# Tuning a minibinder against TolA

The target is the TolA protein from Sphingomonadales, possibly a single domain of it.

Target sequence: MPASQIGASAKASLFQAVARQLRPHWRPVDGADREKLVSKIRFRLNPDGTLAGAPSLVGQRGETEANRAQAPRHAENAIRAVQLAAPFDLPPEYYEAWKTVTVDFDWNLSR

Starting binder sequence: MKFSLEYYKNLLDELKKEFGEEELKIAGKDSFMNSIIINSVINIFYDMFYDLLKDELDDEDAEDEAYELAGKHADEFADAVKSVGYDLN

Predicted structure:
């Protein structure tokens, strides 16, 4: 099934499953303004849920003077969370919607 | 490949139907919702680019190229809609 034909509710459920599997491995940084950092990670998955190549840091936002020193580790910890979470357990019938995944890692993901 | 402003407008209209206009205006305030919407945009561009490339490249090359183009154009789309009041990242 082409990804564009999968409805918003199913896409939200897929992302909820991805986030749930990432959460045990996600170690946000400590310090002032930690909740403002967002690391955007993009990765590809094989049909069995294993990583198809290395995850990429494709953006970061929320840097302040107070959290600047922690921003590189925030991104490193996000990439590590993806690596540790794979293989992902996701419904094979929706593979076209989760073969490529982009995740904003922030404090809210840890909750 | 370059996308016209009309194409971006049409894509934005489809996203409004799917996710709601008010939700799109503030999506960047909620990283969870932002991720859901950005993944949907990436999937739309990926499907389109793969469909164009699969007849000219072997499957592995078409998938790799479609992946790179989808990411690039999703980023450009997010920037473009930001200029007209929609908070996507």
């Amino acid at each position: 099934m082409p990804a564009s034909q999968i409805g918003a509710s199913a896409k939200a459920s897929l992302f909820q499953a991805v986030a749930r599997q990432l959460r045990p491995h996600w170690r946000p940084v400590d310090g002032a303004d930690r909740e403002k950092l967002v690391s955007k990670i993009r990765f590809r998955l094989n049909p069995d849920g294993t990583l198809a190549g290395a995850p990429s840091l494709v953006g970061q936002r929320g840097e302040t003077e107070a959290n600047r020193a922690q921003a590189p580790r925030h991104a490193e910890n996000a990439i590590r969370a993806v690596q540790l979470a794979a293989p992902f357990d996701l419904p094979p019938e929706y593979y076209e919607a989760w073969k490529t995944v982009t995740v904003d890692f922030d404090w809210n993901l840890s909750r | 490949m370059k996308f016209s402003l009309e194409y971006y407008k049409n894509l934005l209209d489809e996203l409004k139907k799917e996710f709601g206009e008010e939700e799109l205006k503030i999506a960047g305030k909620d990283s969870f919702m932002n991720s859901i919407i950005i993944n949907s945009v990436i999937n739309i561009f990926y499907d389109m680019f793969y469909d164009l490339l699969k007849d000219e490249l072997d499957d592995e090359d078409a998938e790799d190229e479609a992946y790179e183009l989808a990411g690039k154009h999703a980023d450009e789309f997010a920037d473009a809609v930001k200029s007209v009041g929609y908070d996507l990242n």

Every structure and every effect on binding here is a computational call, based on how a modelled interface scores rather than on measurement.

## Mutant 1

What happens when the binder takes Phe19 to Ile and Asp75 to Gly?

Result: It scores far below the start. Phe19 in helix 1 rested on target Ala8, and Asp75 in helix 4 formed a salt bridge with target Arg42. No reliable pose remains, and either swap could be responsible.

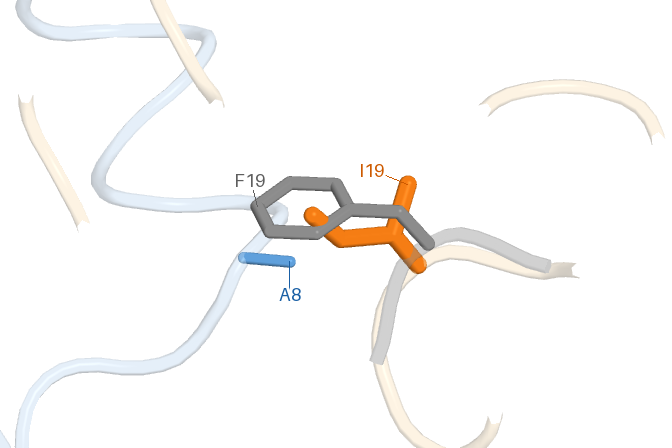
Phe19 to Ile near target Ala8, overlaid on the earlier pose, with the old side chain gray, the new one orange and target residues blue. Each close-up shows one of several predicted models, with close polar atoms joined by dashes; the text follows the consensus of the predictions, so the two can differ.

## Mutant 2

How do Asn43 to Tyr and Asp64 to Asn fare?

Result: The pair is inferior by the score. In helix 3, Tyr43 keeps the hydrogen bond to target Ala97's backbone but packs on target Lys11 and Leu14 instead of Ala3. Neutral Asn64 trades a salt bridge with target Arg44 for a hydrogen bond to Arg42, possibly a weaker link.

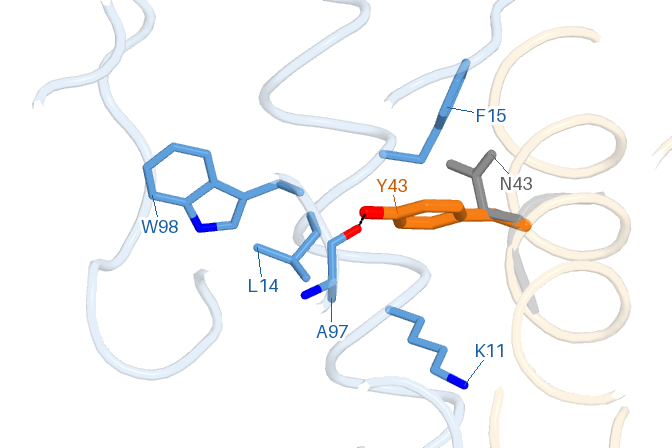
Asn43 to Tyr near target Lys11, Leu14 and Ala97, with the old binder overlaid on the new pose.

## Mutant 3

What does a charge reversal in helix 4, Glu63 to Lys, do?

Result: It is computed to be favorable and becomes the running best. Either side chain only grazes target Arg44, so the benefit may be indirect. Binder Asn39 and Tyr46 gain packing on target Val101 and Thr100 respectively, and binder Asn43 gains a hydrogen bond to that threonine.

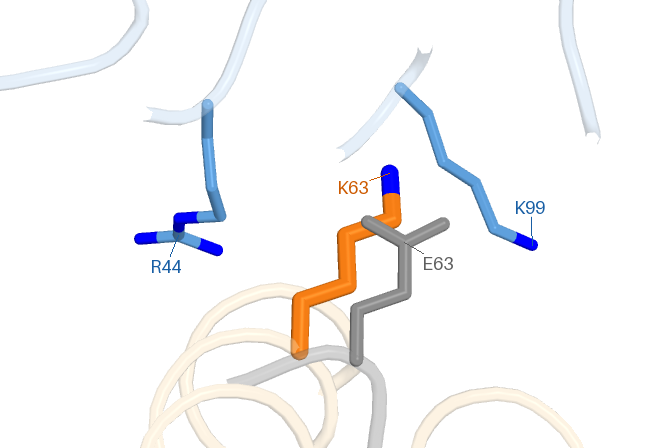
Glu63 to Lys near target Arg44 and Lys99.

## Mutant 4

What about Phe19 to Leu on its own?

Result: The mutant scores far below the running best, and no dependable pose emerges. Leucine is hydrophobic too, so the larger, flat ring may be needed to cover target Ala8 or to brace the binder's own helices.

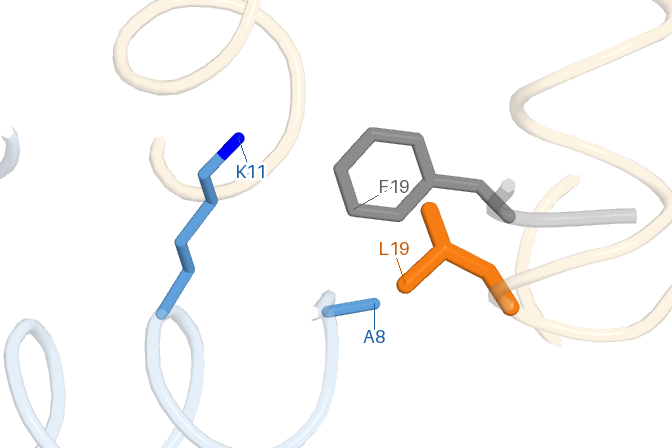
Phe19 to Leu near target Ala8 and Lys11.

## Mutant 5

And if Phe19 to Leu comes with Ser35 to Tyr?

Result: This is computed to be strongly unfavorable. The binder docks differently, with Leu19 off target Ala8 and just brushing Ala12 and Gln16. Tyr35 in helix 3 keeps serine's contacts and adds target Asp106, Asn108 and Leu109, so extra contacts need not mean a better score.

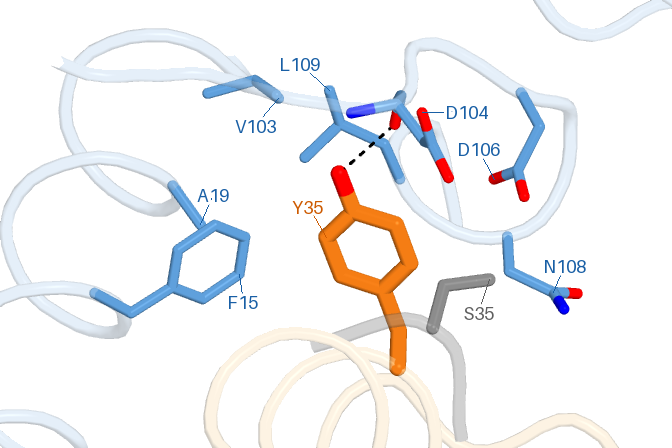
Ser35 to Tyr near target Phe15, Asp104 and Leu109, with the old binder overlaid on the new pose.

## Mutant 6

How does helix 4 respond to Tyr67 to Phe and Val84 to Leu?

Result: The mutant scores above the running best, and both swaps carry forward. Phe67 gives up tyrosine's hydrogen bonds to the backbone of target Arg42 and Phe43, but still packs on both and on Arg44, and adds Thr100. Binder Tyr46 also reaches target Arg44. Ring packing may matter more than the hydroxyl, though Leu84, with no lasting target contact, could also contribute.

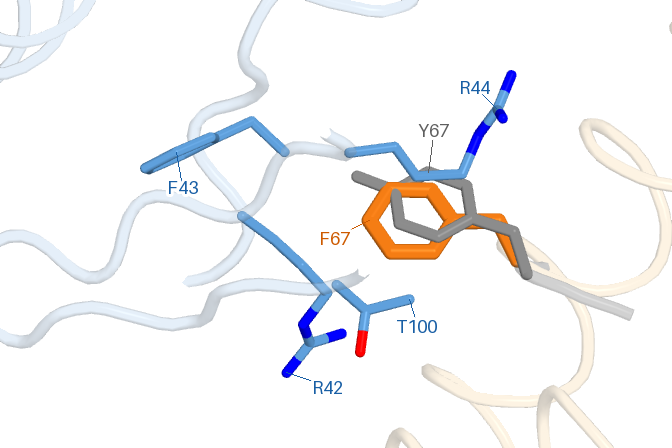
Tyr67 to Phe near target Arg42, Phe43, Arg44 and Thr100.

## Mutant 7

What follows from Ile36 to Phe and Asn39 to Asp, both in helix 3?

Result: The pair is far inferior by the score, and its placement is uncertain. Ile36 nestled against target Lys11, Ala12 and Phe15, while Asn39 hydrogen-bonded to target Thr102's backbone. A ring may crowd the first site, or a buried charge may disturb the second.

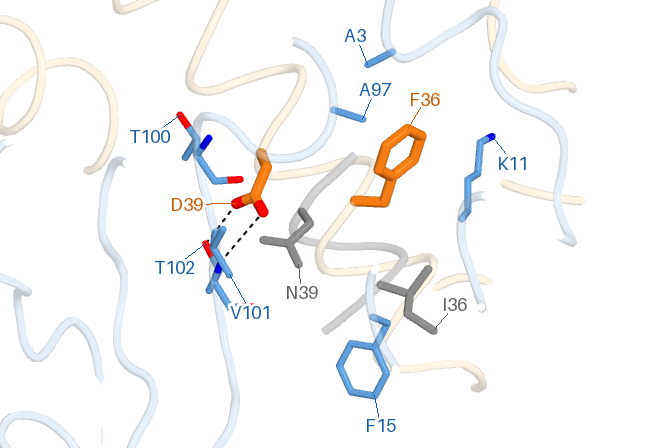
Asn39 to Asp and Ile36 to Phe near target Lys11, Phe15 and Thr102.

## Mutant 8

What does Ser35 to His do by itself?

Result: It scores far below the running best. Histidine keeps serine's contacts with target Phe15 and the Asp104 backbone, and adds packing along that strand. However, binder Ser31 and Asn34 lose their hydrogen bonds to target Asp106 and Asp104, suggesting that bulk here pushes the neighbors away.

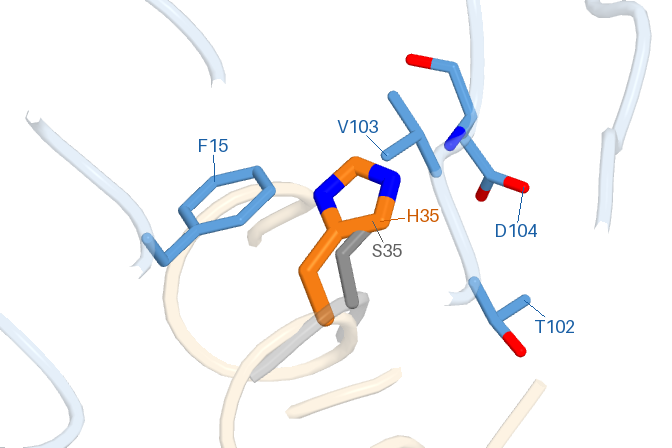
Ser35 to His near target Phe15, Thr102, Val103 and Asp104.

## Mutant 9

Where do Asn39 to Tyr and Lys63 to Glu lead?

Result: They are computed to be very unfavorable, with no trustworthy pose. Glu63 undoes an earlier gain, and tyrosine may be too large for asparagine's place against target Val101 and Thr102.

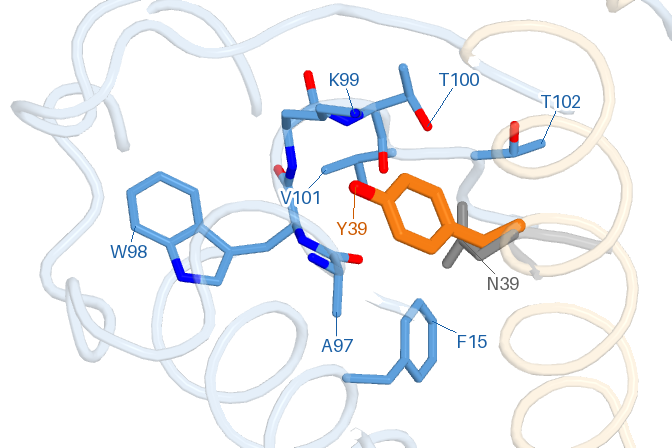
Asn39 to Tyr near target Phe15, Val101 and Thr102, overlaid on the earlier pose.

## Mutant 10

How does Asn43 to Tyr do alongside Asn89 to Glu?

Result: The mutant is far inferior by the score. Tyr43 shifts a backbone hydrogen bond from target Glu96 to Ala97, and binder Tyr46 loses its packing on target Arg44. Glu89, at the binder's tail, keeps its contacts with target Lys40 and Arg61. These modest changes hardly explain so large a drop.

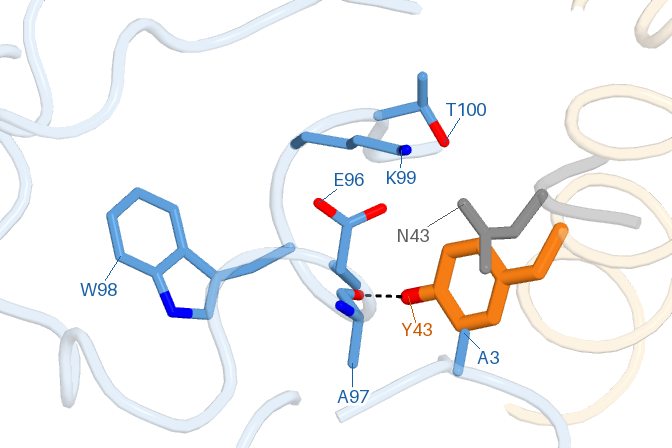
Asn43 to Tyr near target Ala3, Glu96 and Ala97.

## Mutant 11

What about Tyr46 to Gln and Asp47 to Trp in helix 3?

Result: The pair scores far below the running best and cannot be docked with confidence. Tyr46 lay against target Arg44, Lys99 and Thr100, and Asp47 paired with that lysine. Losing one ring or fitting in another could be the cost.

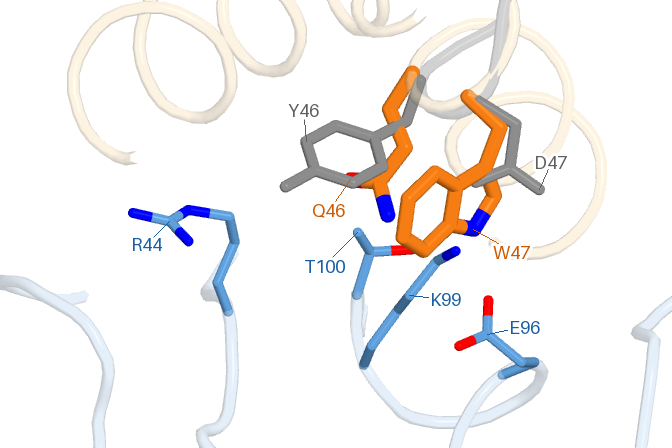
Asp47 to Trp and Tyr46 to Gln near target Arg44, Glu96 and Lys99, overlaid on the earlier pose.

## Mutant 12

What comes of Glu18 to Gln with Asn39 to Arg?

Result: They are computed to be strongly unfavorable, again without a reliable pose. Neutral Gln18 in helix 1 cannot keep glutamate's salt bridge to target Lys11, and a long, charged arginine may not fit asparagine's snug site.

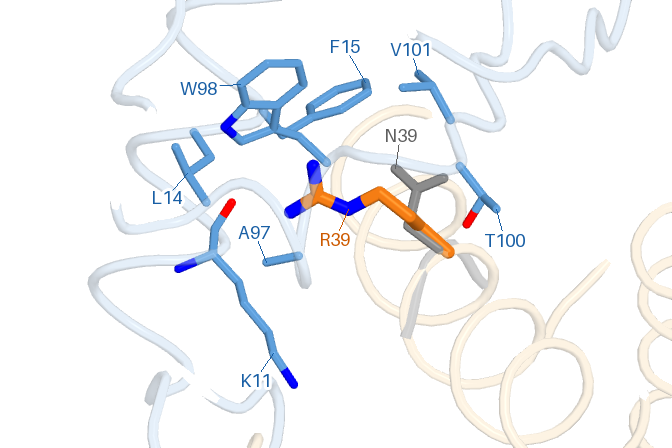
Asn39 to Arg near target Lys11, Phe15 and Val101, overlaid on the earlier pose.

## Mutant 13

How do Phe32 to Leu and Ser40 to His fare in helix 3?

Result: They score below the running best. Leu32 still packs on target Phe15, and His40 still hydrogen-bonds to target Lys11. But that lysine loses its salt bridge with binder Glu18 and its packing with binder Ile36, perhaps because histidine displaces it.

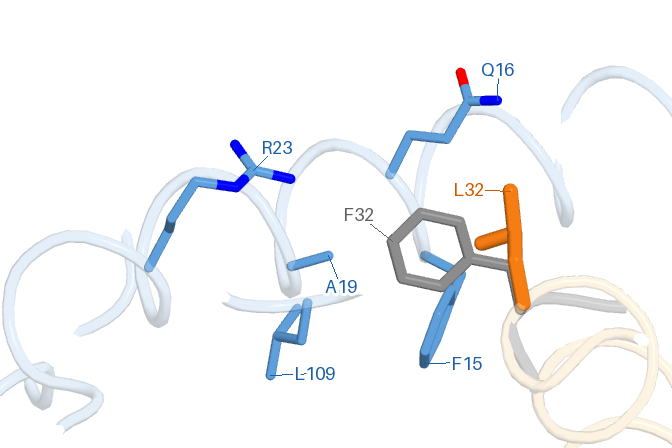
Phe32 to Leu near target Phe15 and Gln16.

## Mutant 14

What happens with Lys63 to Asp and Phe67 to Tyr?

Result: The mutant is far inferior by the score. In an altered pose, Asp63 pairs with target Arg42, while Tyr67 moves to target Lys40, Thr102 and Asp104. The new salt bridge may draw helix 4 out of position, though neither swap is isolated.

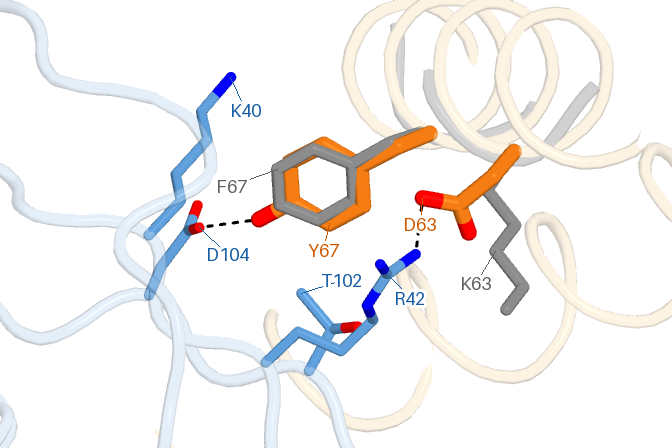
Phe67 to Tyr and Lys63 to Asp near target Lys40, Arg42 and Asp104, with the old binder overlaid on the new pose.

## Mutant 15

What do Phe32 to Met and Ile42 to Val do in helix 3?

Result: The pair is superior by the score and becomes the running best. Met32 stays on target Phe15, and Val42 stays on target Arg42. Flexible methionine or smaller valine may fit more comfortably, but the unchanged contacts do not explain the gain.

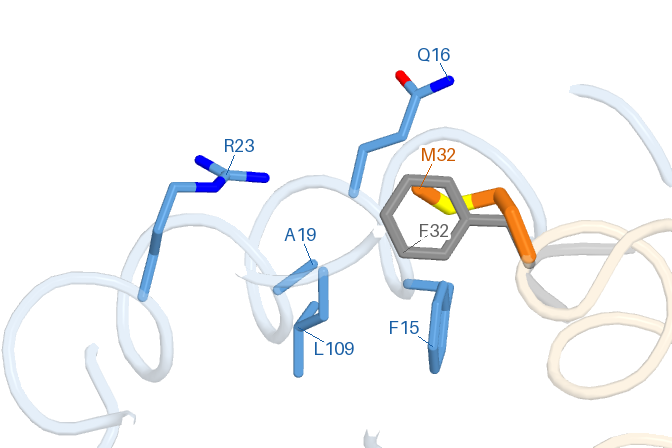
Phe32 to Met near target Phe15, Gln16 and Ala19.

## Mutant 16

What about a polar ring, Phe67 to His?

Result: It scores below the running best. His67 still packs on target Arg42, Phe43 and Arg44, and now hydrogen-bonds to Thr100. Binder Asn43 loses its own bond to that threonine, and binder Asn39 and Val42 lose packing. A nonpolar ring seems to support these neighbors better.

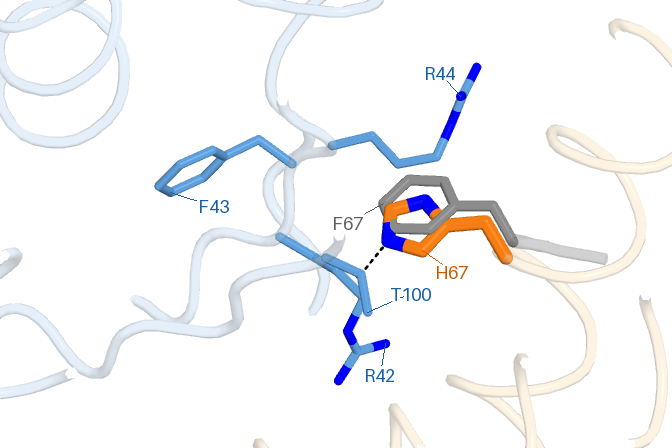
Phe67 to His near target Arg42, Phe43, Arg44 and Thr100.

## Mutant 17

What does removing a charge, Asp47 to Ser, do?

Result: It scores about level with the running best and is not kept. Aspartate paired with target Lys99 but also sat near negative Glu96, so losing attraction and repulsion together may cancel out. Binder Asp75 also loses its salt bridge to target Arg42.

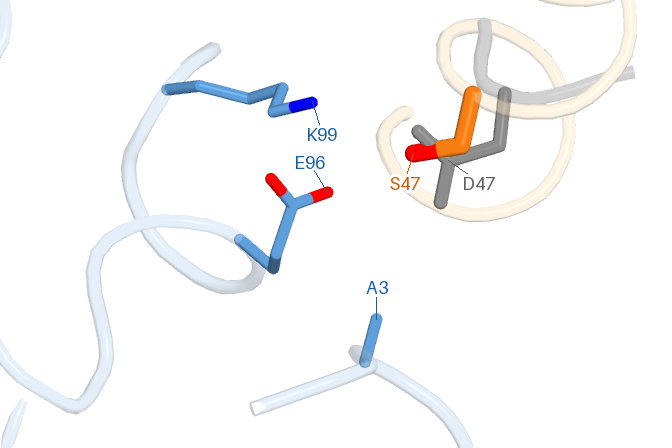
Asp47 to Ser near target Glu96 and Lys99.

## Mutant 18

How do Ser35 to Tyr and Phe67 to Asn fare together?

Result: They are computed to be very unfavorable, and no credible pose is found. Tyrosine may crowd the space beside target Phe15, while asparagine offers no ring to cover target Arg42, Phe43 and Arg44.

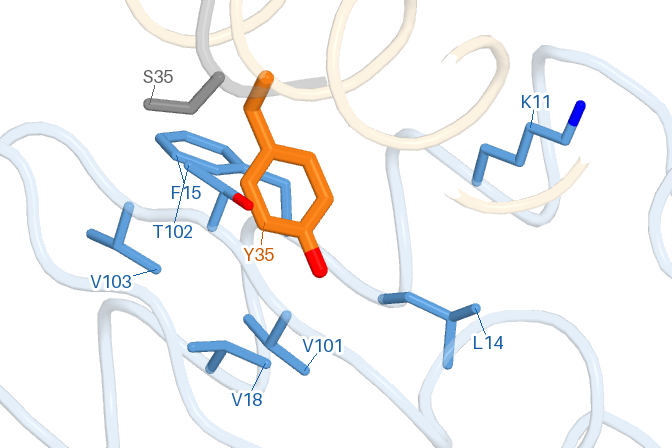
Ser35 to Tyr near target Leu14, Phe15 and Val103.

## Mutant 19

What follows from Glu18 to Leu and Phe67 to Ala?

Result: The mutant scores far below the running best. Leu18 packs on target Gly7 and Ala8 but forfeits the Lys11 salt bridge, and Ala67 scarcely reaches target Arg42 and Arg44. Binder Asn43 and Asp75 also lose their links to target Thr100 and Arg42. Both swaps plausibly contribute.

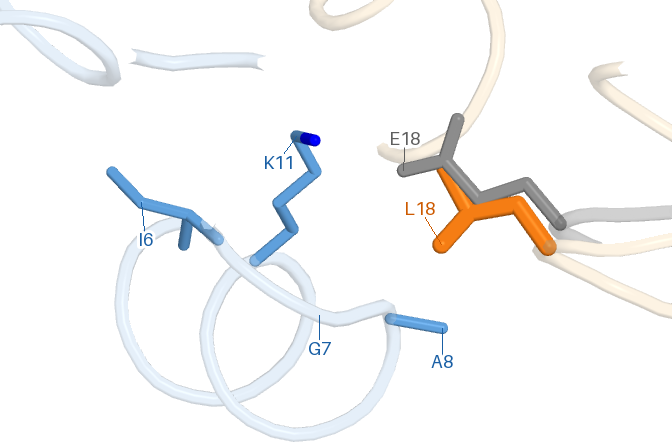
Glu18 to Leu near target Gly7, Ala8 and Lys11.

## What the predictions favor

The overall best is mutant 15, carrying Phe32 to Met, Ile42 to Val, Glu63 to Lys, Tyr67 to Phe and Val84 to Leu. It scores far above the start, with a confidently predicted interface.

Final binder sequence: MKFSLEYYKNLLDELKKEFGEEELKIAGKDSMMNSIIINSVVNIFYDMFYDLLKDELDDEDAKDEAFELAGKHADEFADAVKSLGYDLN

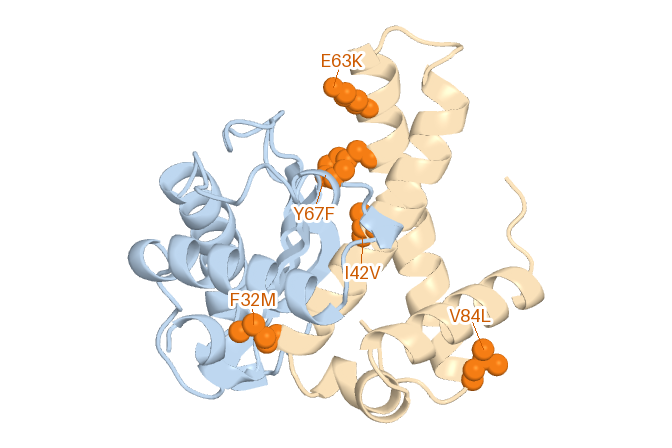
The final complex, with the target pale blue, the binder pale orange and side chains that differ from the start as orange spheres.

Against the target's helix, the predictions favor binder Phe19 on Ala8, Glu18 and Ser40 at Lys11, and hydrophobic Met32 and Ile36 on Phe15. Along the target stretch from Ala97 to Asp106, they favor compact polar side chains on the binder: Ser31, Asn34, Ser35, Asn39 and Asn43. Around target Arg42 and Arg44, they favor binder rings at 46 and 67, flanked by acidic Glu60, Asp64 and Asp75. Binder position 63 does better with lysine, while 47 tolerates serine.

They disfavor leucine at binder position 19 and histidine at 35 or 67, each tested alone. Paired swaps also caution against replacing binder Asn39, enlarging Ser40 or Asn43, neutralizing Glu18, or shrinking Phe67.